Side-chain swaps in a minibinder against PhoU

The surface covered by this binder was a mostly helical face of PhoU, the phosphate-specific transport system accessory protein, from the Terrabacteria group. It combined leucines, valines and alanines with polar and charged side chains. The binder was a 67-residue miniprotein with three helices.

Target sequence: MVRTGFSAELDQLRLQVEVMGVRVDQNLERMRAFLASGDLTIAQQAIDADDDIDAMNLSLTERCYDLLAREAPVASDLRFVISVMRVLGELERIGDLSLRVAKIGIDWDVIHQYNVTYDILVSMADTAVDLYRQALSAWSSQDLAQADHLARSGRVLDLANEHLARELLRLDGPTAVPAALHSLVVGKALDRIADHAAIIGSRLRYLLTGDPGHLAAEIR

Starting binder sequence: MDFDRFEKLVDRLKKLAKKSNKSDPKIQKVLRKFLRKLIKEFANFDDDDDDEDEVDDLDDLLRDLLD

Predicted structure:
Amino acid sequence: MVRTGFSAELDQLRLQVEVMGVRVDQNLERMRAFLASGDLTIAQQAIDADDDIDAMNLSLTERCYDLLAREAPVASDLRFVISVMRVLGELERIGDLSLRVAKIGIDWDVIHQYNVTYDILVSMADTAVDLYRQALSAWSSQDLAQADHLARSGRVLDLANEHLARELLRLDGPTAVPAALHSLVVGKALDRIADHAAIIGSRLRYLLTGDPGHLAAEIR
Amino acid sequence: MDFDRFEKLVDRLKKLAKKSNKSDPKIQKVLRKFLRKLIKEFANFDDDDDDEDEVDDLDDLLRDLLD
């Protein structure tokens, strides 16, 4: 009886992580759309939506602590609650990083003046959003093969990072320095989004297999 | 370099870049030197560091110029 009710609470927790993941996806899409257009209304929508994401993170984290205190779970149930708490942290960081890009605001105009580096940033954003959506798919399906592929994708932006850096060093003109500084902030945020999405894969591998060796990527 | 330190250095360089619109050649040279350092740190290039004490020197110069 108690275990049946507890299993339902674990299922609800898994689904609520998925709901939070969808809210983060909506803000990542706002981030991508803002970067592609410079539309300050989209940037403001991302800023406004972050309070909802933060509230969900807090609520689900408190629910995890409540479950640990009431049920004293062991073995795979403990591993699941701990893994949820870690994934919630990754989702919050990804949401925060997408907000960091949106907060560039009007300085988008300066980035946009340099189309080579701007185009690299847009491509990096597409890649980061795609990797995040792989994380959502892996979580919702609880699929080990998807989790493994995702966990191995943490360096997917390395070539884009090198390309961006080389082109930033070539910028010239009266706005080159501010353009490079804002471009570095955007590029680093996008790189970090990809890293955190891959960590969700590592966390899911651990959840599905019980092998703590899958957690090595989180040392980063 | 962790992300918090990276963002702090970017913020200080943004402030210096606003001052460099006044066309001070010394500020421009320091600004471009440190920007090159940040870009290399971002890319994780395994290049030779020209000046390994440049972060501390820039912090001192930024403090003087922004005060």

All structures and binding outcomes here were computed predictions, not measurements. Each design was made from the best one so far, called the parent, and compared with it. Swapped positions always belong to the binder.

1. The first design swapped I to Y at position 39, in helix 2, where the isoleucine lay against target A165, L168, L169 and L184. Predicted affinity turned out lower, and the starting design remained the parent. The variant could not be placed reliably on PhoU, but a bulky ring with a polar tip probably suited this aliphatic patch poorly.

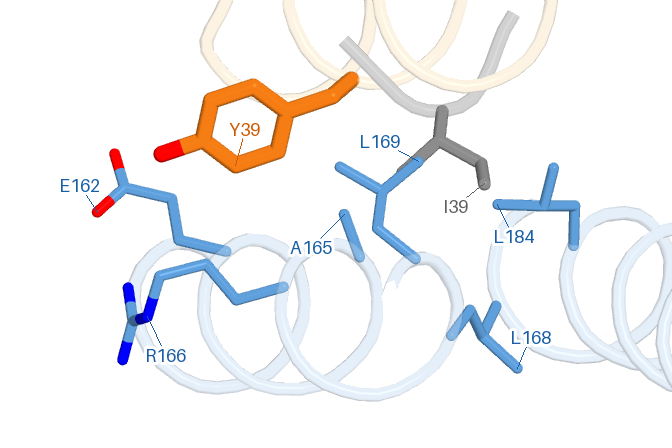
I to Y at position 39 near target A165, L168, L169 and L184, with the old side chain gray, the new one orange and target residues blue. Each close-up shows one of several predicted models, with close polar atoms joined by dashes; the text counts only contacts that most of the models share.

2. This design combined F to V at position 6, R to K at 32, L to R at 38 and F to Y at 42. Both phenylalanines touched target L184 and K188, with F42 also reaching N161, L164 and G187. R32 grazed target L171, G173 and V177, and L38 grazed L184. Computed scoring placed the design below the parent, with no dependable pose. Shrinking F6 or putting a charge near target L184 could have hurt, though neither was isolated.

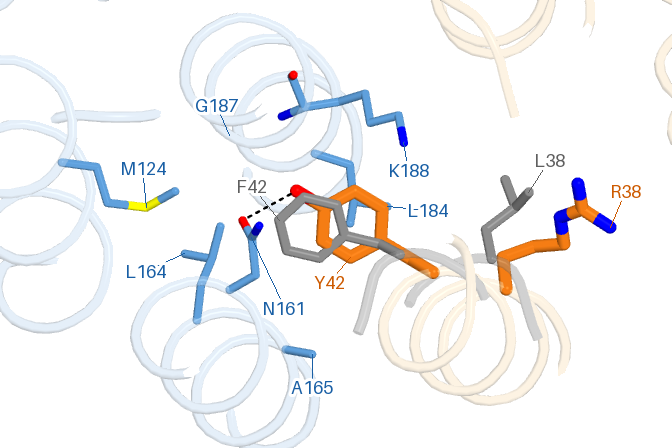
F to Y at position 42 and L to R at 38, near target N161, L164, L184 and K188.

3. The swaps were F to E at position 3, E to D at 7, V to W at 10 and F to S at 42. F3 had rested on target L97 and K188, E7 had a salt bridge to R100, V10 met L181 and V185, and F42 spanned the site around L164 and L184. Together the swaps made predicted binding weaker and were dropped. The new contacts were uncertain, but removing both phenyl rings plausibly cost nonpolar packing.

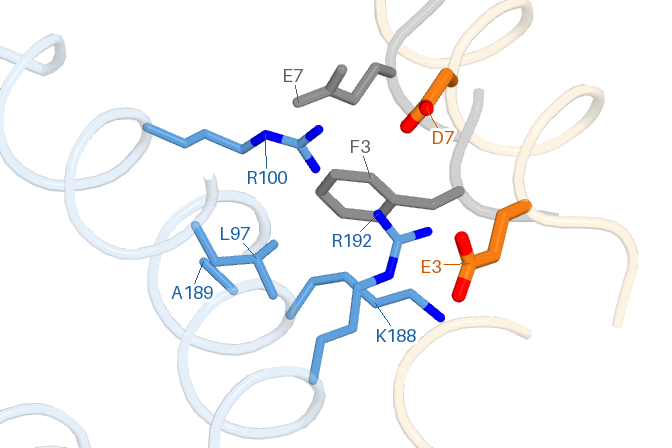
F to E at position 3 and E to D at 7, near target L97, R100 and K188.

4. The lysine replaced by K to E at position 14, in helix 1, had leaned on target L181. Compared with the parent, the swap produced roughly equivalent predicted binding and was not kept. Positive charge seemed inessential here, although the lack of a trustworthy pose made that reading tentative.

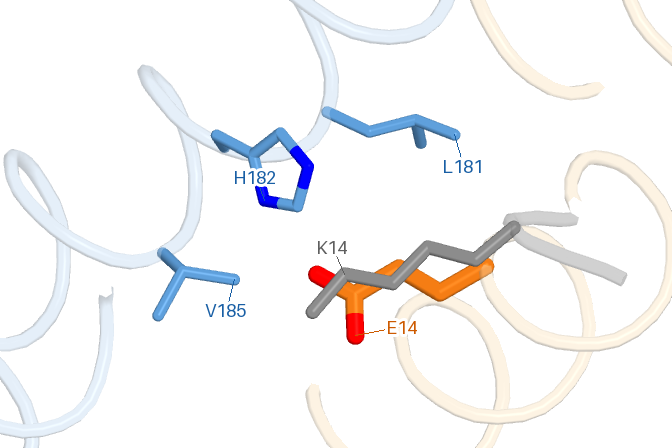
K to E at position 14, near target L181, H182 and V185.

5. Next came L to R at position 31, a helix 2 leucine in contact with target V177. In the prediction, this variant looked like a worse binder than the parent. It had no well-defined placement, but a long, charged side chain was probably a poor partner for the nonpolar valine.

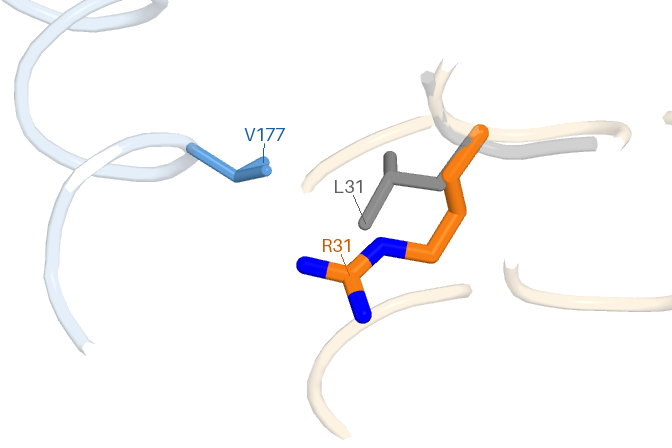
L to R at position 31, beside target V177.

6. The swap L to E at position 66 changed a helix 3 residue that had no consistent contact with PhoU. The computed verdict was a probable wash, so the parent stayed. The glutamate did not engage the target either, which likely explained the indifference.

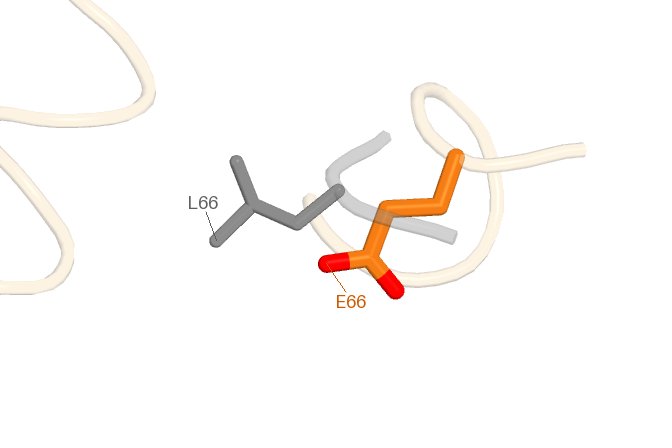
L to E at position 66, with no target residue near enough to draw.

7. This design swapped F to V at position 45, in the loop after helix 2, where the ring had covered target E162 and A165. Predicted affinity turned out higher, and the design became the parent. The valine made no lasting target contact, while binder K14 gained a hydrogen bond to target H182. Removing a bulky ring may have let the binder settle differently, but the local contacts did not explain the gain.

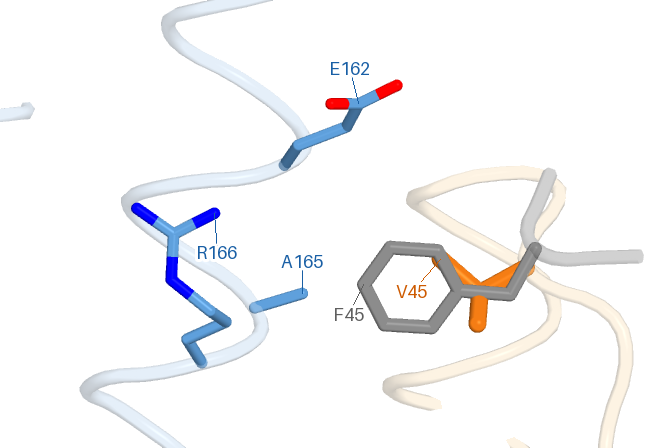
F to V at position 45, near target E162, A165 and R166.

8. Here K to H at position 14 came with F to Y at 42 and A to M at 43. K14 had touched target L181 and hydrogen-bonded to H182, F42 sat among N161, L164, L184, G187 and K188, and A43 only brushed N161, E162 and A165. Scoring of the modelled variant put it below the parent, without a reliable pose. Histidine may have been a poor substitute for the flexible lysine, but the effects could not be separated.

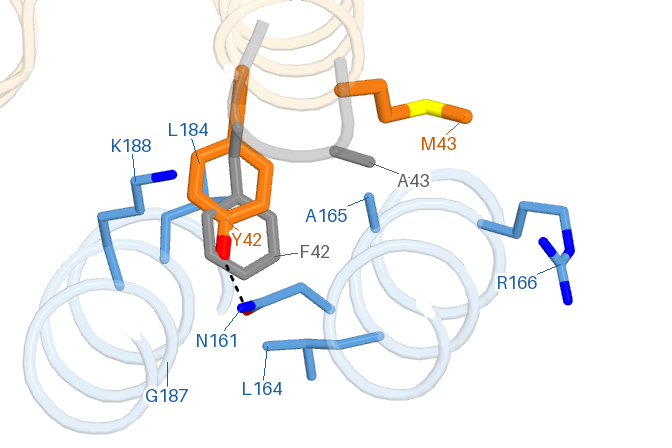
F to Y at position 42 and A to M at 43, near target N161, L164, A165 and K188.

9. The single swap A to D at position 43 altered the helix 2 alanine that skimmed target N161, E162 and A165. It made predicted binding far weaker and was discarded. No clear pose emerged, though repulsion between the new carboxylate and target E162 was a reasonable suspect, as was aspartate's low helix propensity.

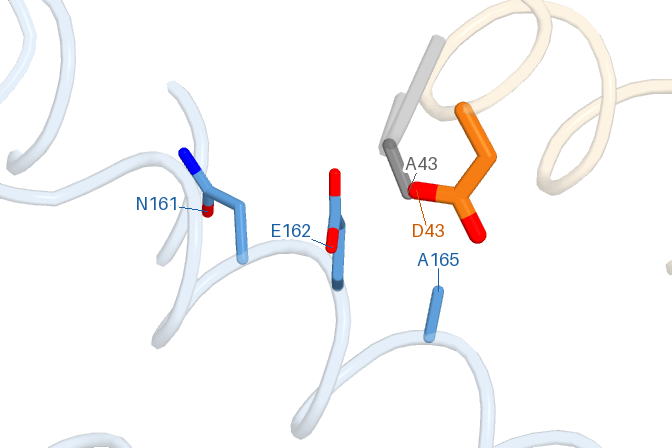
A to D at position 43, near target N161, E162 and A165.

10. This design carried D to S at position 4, V to L at 10, L to A at 38 and A to V at 43. D4 had formed a salt bridge with target R93, V10 contacted L181 and V185, L38 rested on L184, and A43 lay at the fringe of N161, E162 and A165. Relative to the parent, the set produced looser predicted binding and an uncertain placement. Giving up the salt bridge and trimming L38 were both possible causes.

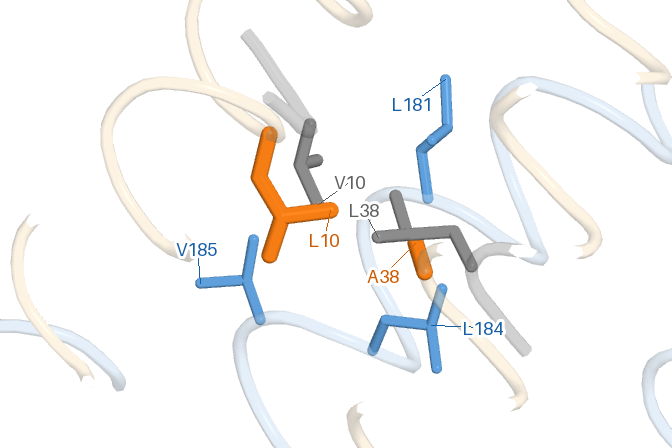
V to L at position 10 and L to A at 38, near target L181, L184 and V185.

11. The swaps were F to Y at position 6, F to Y at 42 and A to Y at 43. The phenylalanines had shared target L184 and K188, and the alanine lightly met N161, E162 and A165. As modelled, the variant looked like a poorer binder than the parent, and its contacts could not be trusted. A hydroxyl at position 6 may have been awkward to bury, or the ring at 43 too large.

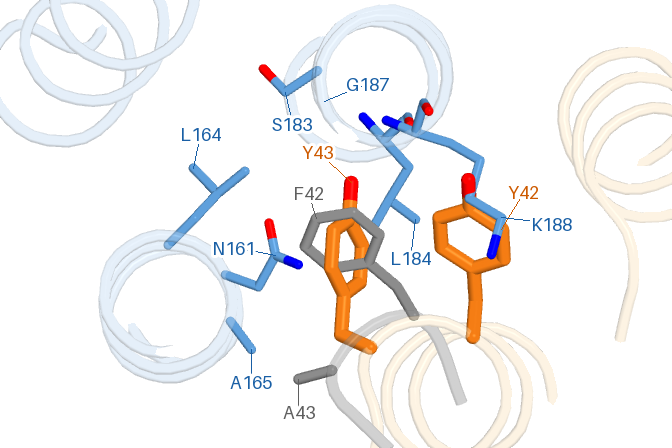
F to Y at position 42 and A to Y at 43, laid onto the parent's pose near target N161, A165, L184 and K188.

12. With K to L at position 14, the residue replaced was the lysine that touched target L181 and hydrogen-bonded to H182. The prediction was a probable improvement, and the swap was carried forward. Leucine gave up the hydrogen bond but kept contact with both residues and added target P178. Since glutamate had been about neutral in an earlier parent, nonpolar packing seemed to matter more here than charge.

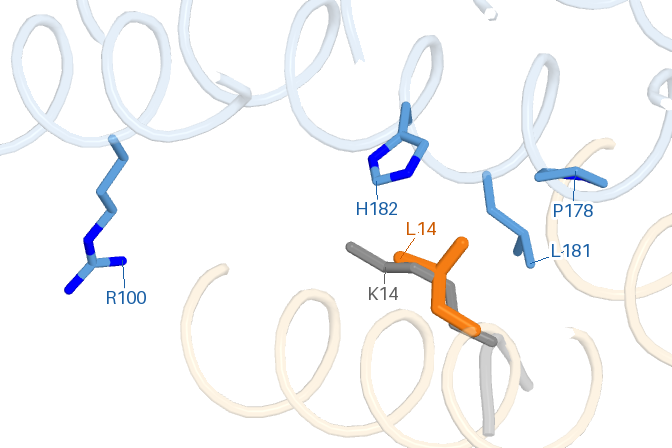
K to L at position 14, near target P178, L181 and H182.

13. This design joined F to W at position 3, V to I at 10, L to E at 61 and D to N at 67. F3 had lain against target L97, R100, K188 and A189, and V10 against L181 and V185, while the other two had no regular partner on PhoU. Computed affinity came out higher, and all four swaps entered the parent. W3 kept the old contacts and extended to target V185 and R192, I10 met L181 and L184, and E61 and N67 stayed off the interface. The larger helix 1 side chains probably filled the surface better, though no swap was tested alone.

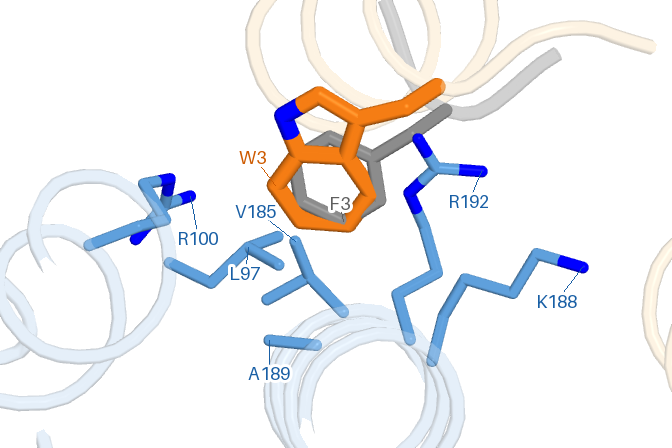
F to W at position 3, near target L97, R100, V185, K188, A189 and R192.

14. The swap L to N at position 13 replaced a helix 1 leucine that sat against target L181. Computed scoring ranked it below the parent, and the leucine stayed. Asparagine made only glancing contact with L181, suggesting that it was too short and polar to cover that side chain.

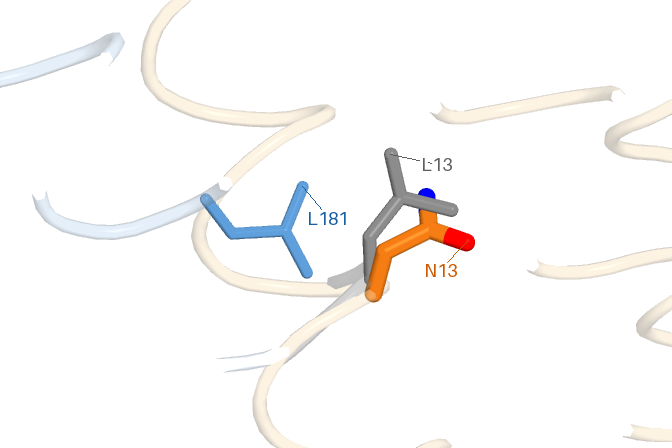
L to N at position 13, beside target L181.

15. This design combined F to Y at position 42, A to M at 43 and D to K at 47. F42 had contacted target N161, L164, L184, G187 and K188, A43 had just reached N161, E162 and A165, and the loop residue D47 had no persistent contact. The swaps made predicted binding stronger, giving a new parent. Y42 kept the ring's packing and added hydrogen bonds to target N161 and the backbone of G187 and K188, while its own backbone bonded to K188. M43 settled against target N161 and E162, and K47 stayed free. Binder V45 now met target K188 and binder D46 formed a salt bridge with R192, although W3 lost its packing against R100 and V185, and E7 its packing against R100. The new polar contacts plausibly outweighed those losses. Y42 had also appeared in the lower-ranked designs 2, 8 and 11, even alongside M43 in design 8, so any benefit apparently depended on the surrounding sequence.

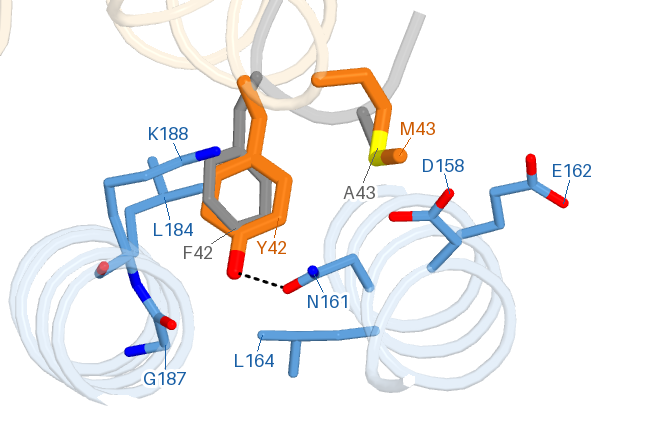
F to Y at position 42 and A to M at 43, near target N161, E162, L164, G187 and K188.

16. The swap L to I at position 38 changed a helix 2 leucine that now only grazed target L181 and L184. Compared with the parent, it produced looser predicted binding. Isoleucine grazed the same residues, but binder Y42 lost its contact with target L164, its hydrogen bond to the G187 backbone and its own backbone bond to K188. Binder F6 gained contact with target V185, and V45 a backbone hydrogen bond to K188. Beta branching may have nudged helix 2 and unsettled the tyrosine one turn away.

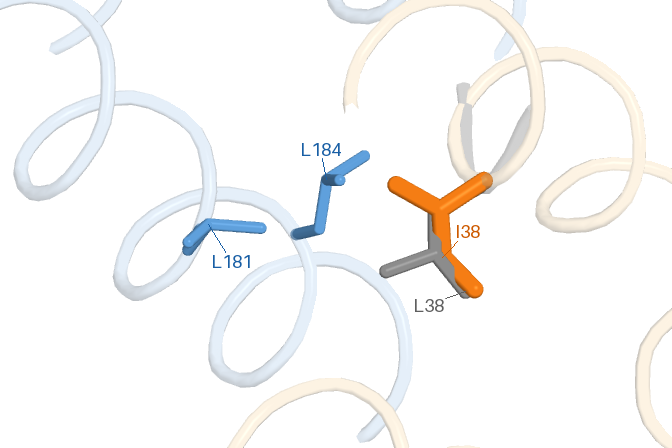
L to I at position 38, near target L181 and L184.

The best overall was design 15, which was predicted to bind far better than the start and had a confidently modelled interface. It carried W3, I10, L14, Y42, M43, V45, K47, E61 and N67, accumulated from designs 7, 12, 13 and 15.

Final binder sequence: MDWDRFEKLIDRLLKLAKKSNKSDPKIQKVLRKFLRKLIKEYMNVDKDDDDEDEVDDLDDELRDLLN

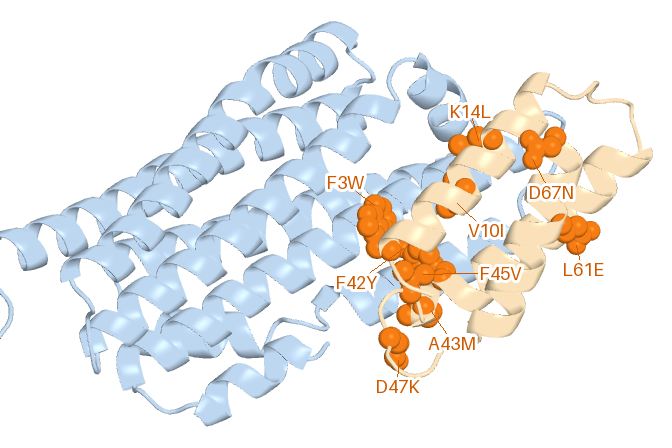
The whole final complex, with the target pale blue, the binder pale orange and side chains that differ from the start as orange spheres.

The predictions favored a binder that covered the nonpolar stretch of PhoU from V177 to V185 with hydrophobic side chains. Binder I10, L13, L14 and L35 gathered around target L181, while L31 covered V177, F6 met L184 and K188, and I39 lay on A165, L168, L169 and L184. Single swaps supported leucine at positions 13, 14, 31 and 38, isoleucine at 39, and valine over phenylalanine at 45.

Around that core, the favored design had a large aromatic at position 3 against target L97 and K188, a hydrogen-bonding tyrosine at 42 between N161 and G187, and methionine at 43, all supported only in combination with other swaps. Acidic side chains paired with the target's arginines: D4 with R93, E7 and D11 with R100, and D46 with R192. The predictions argued against polar or charged replacements at 13 and 31, beta branching at 38, a bulky ring at 39 and, most strongly, aspartate at 43 beside target E162.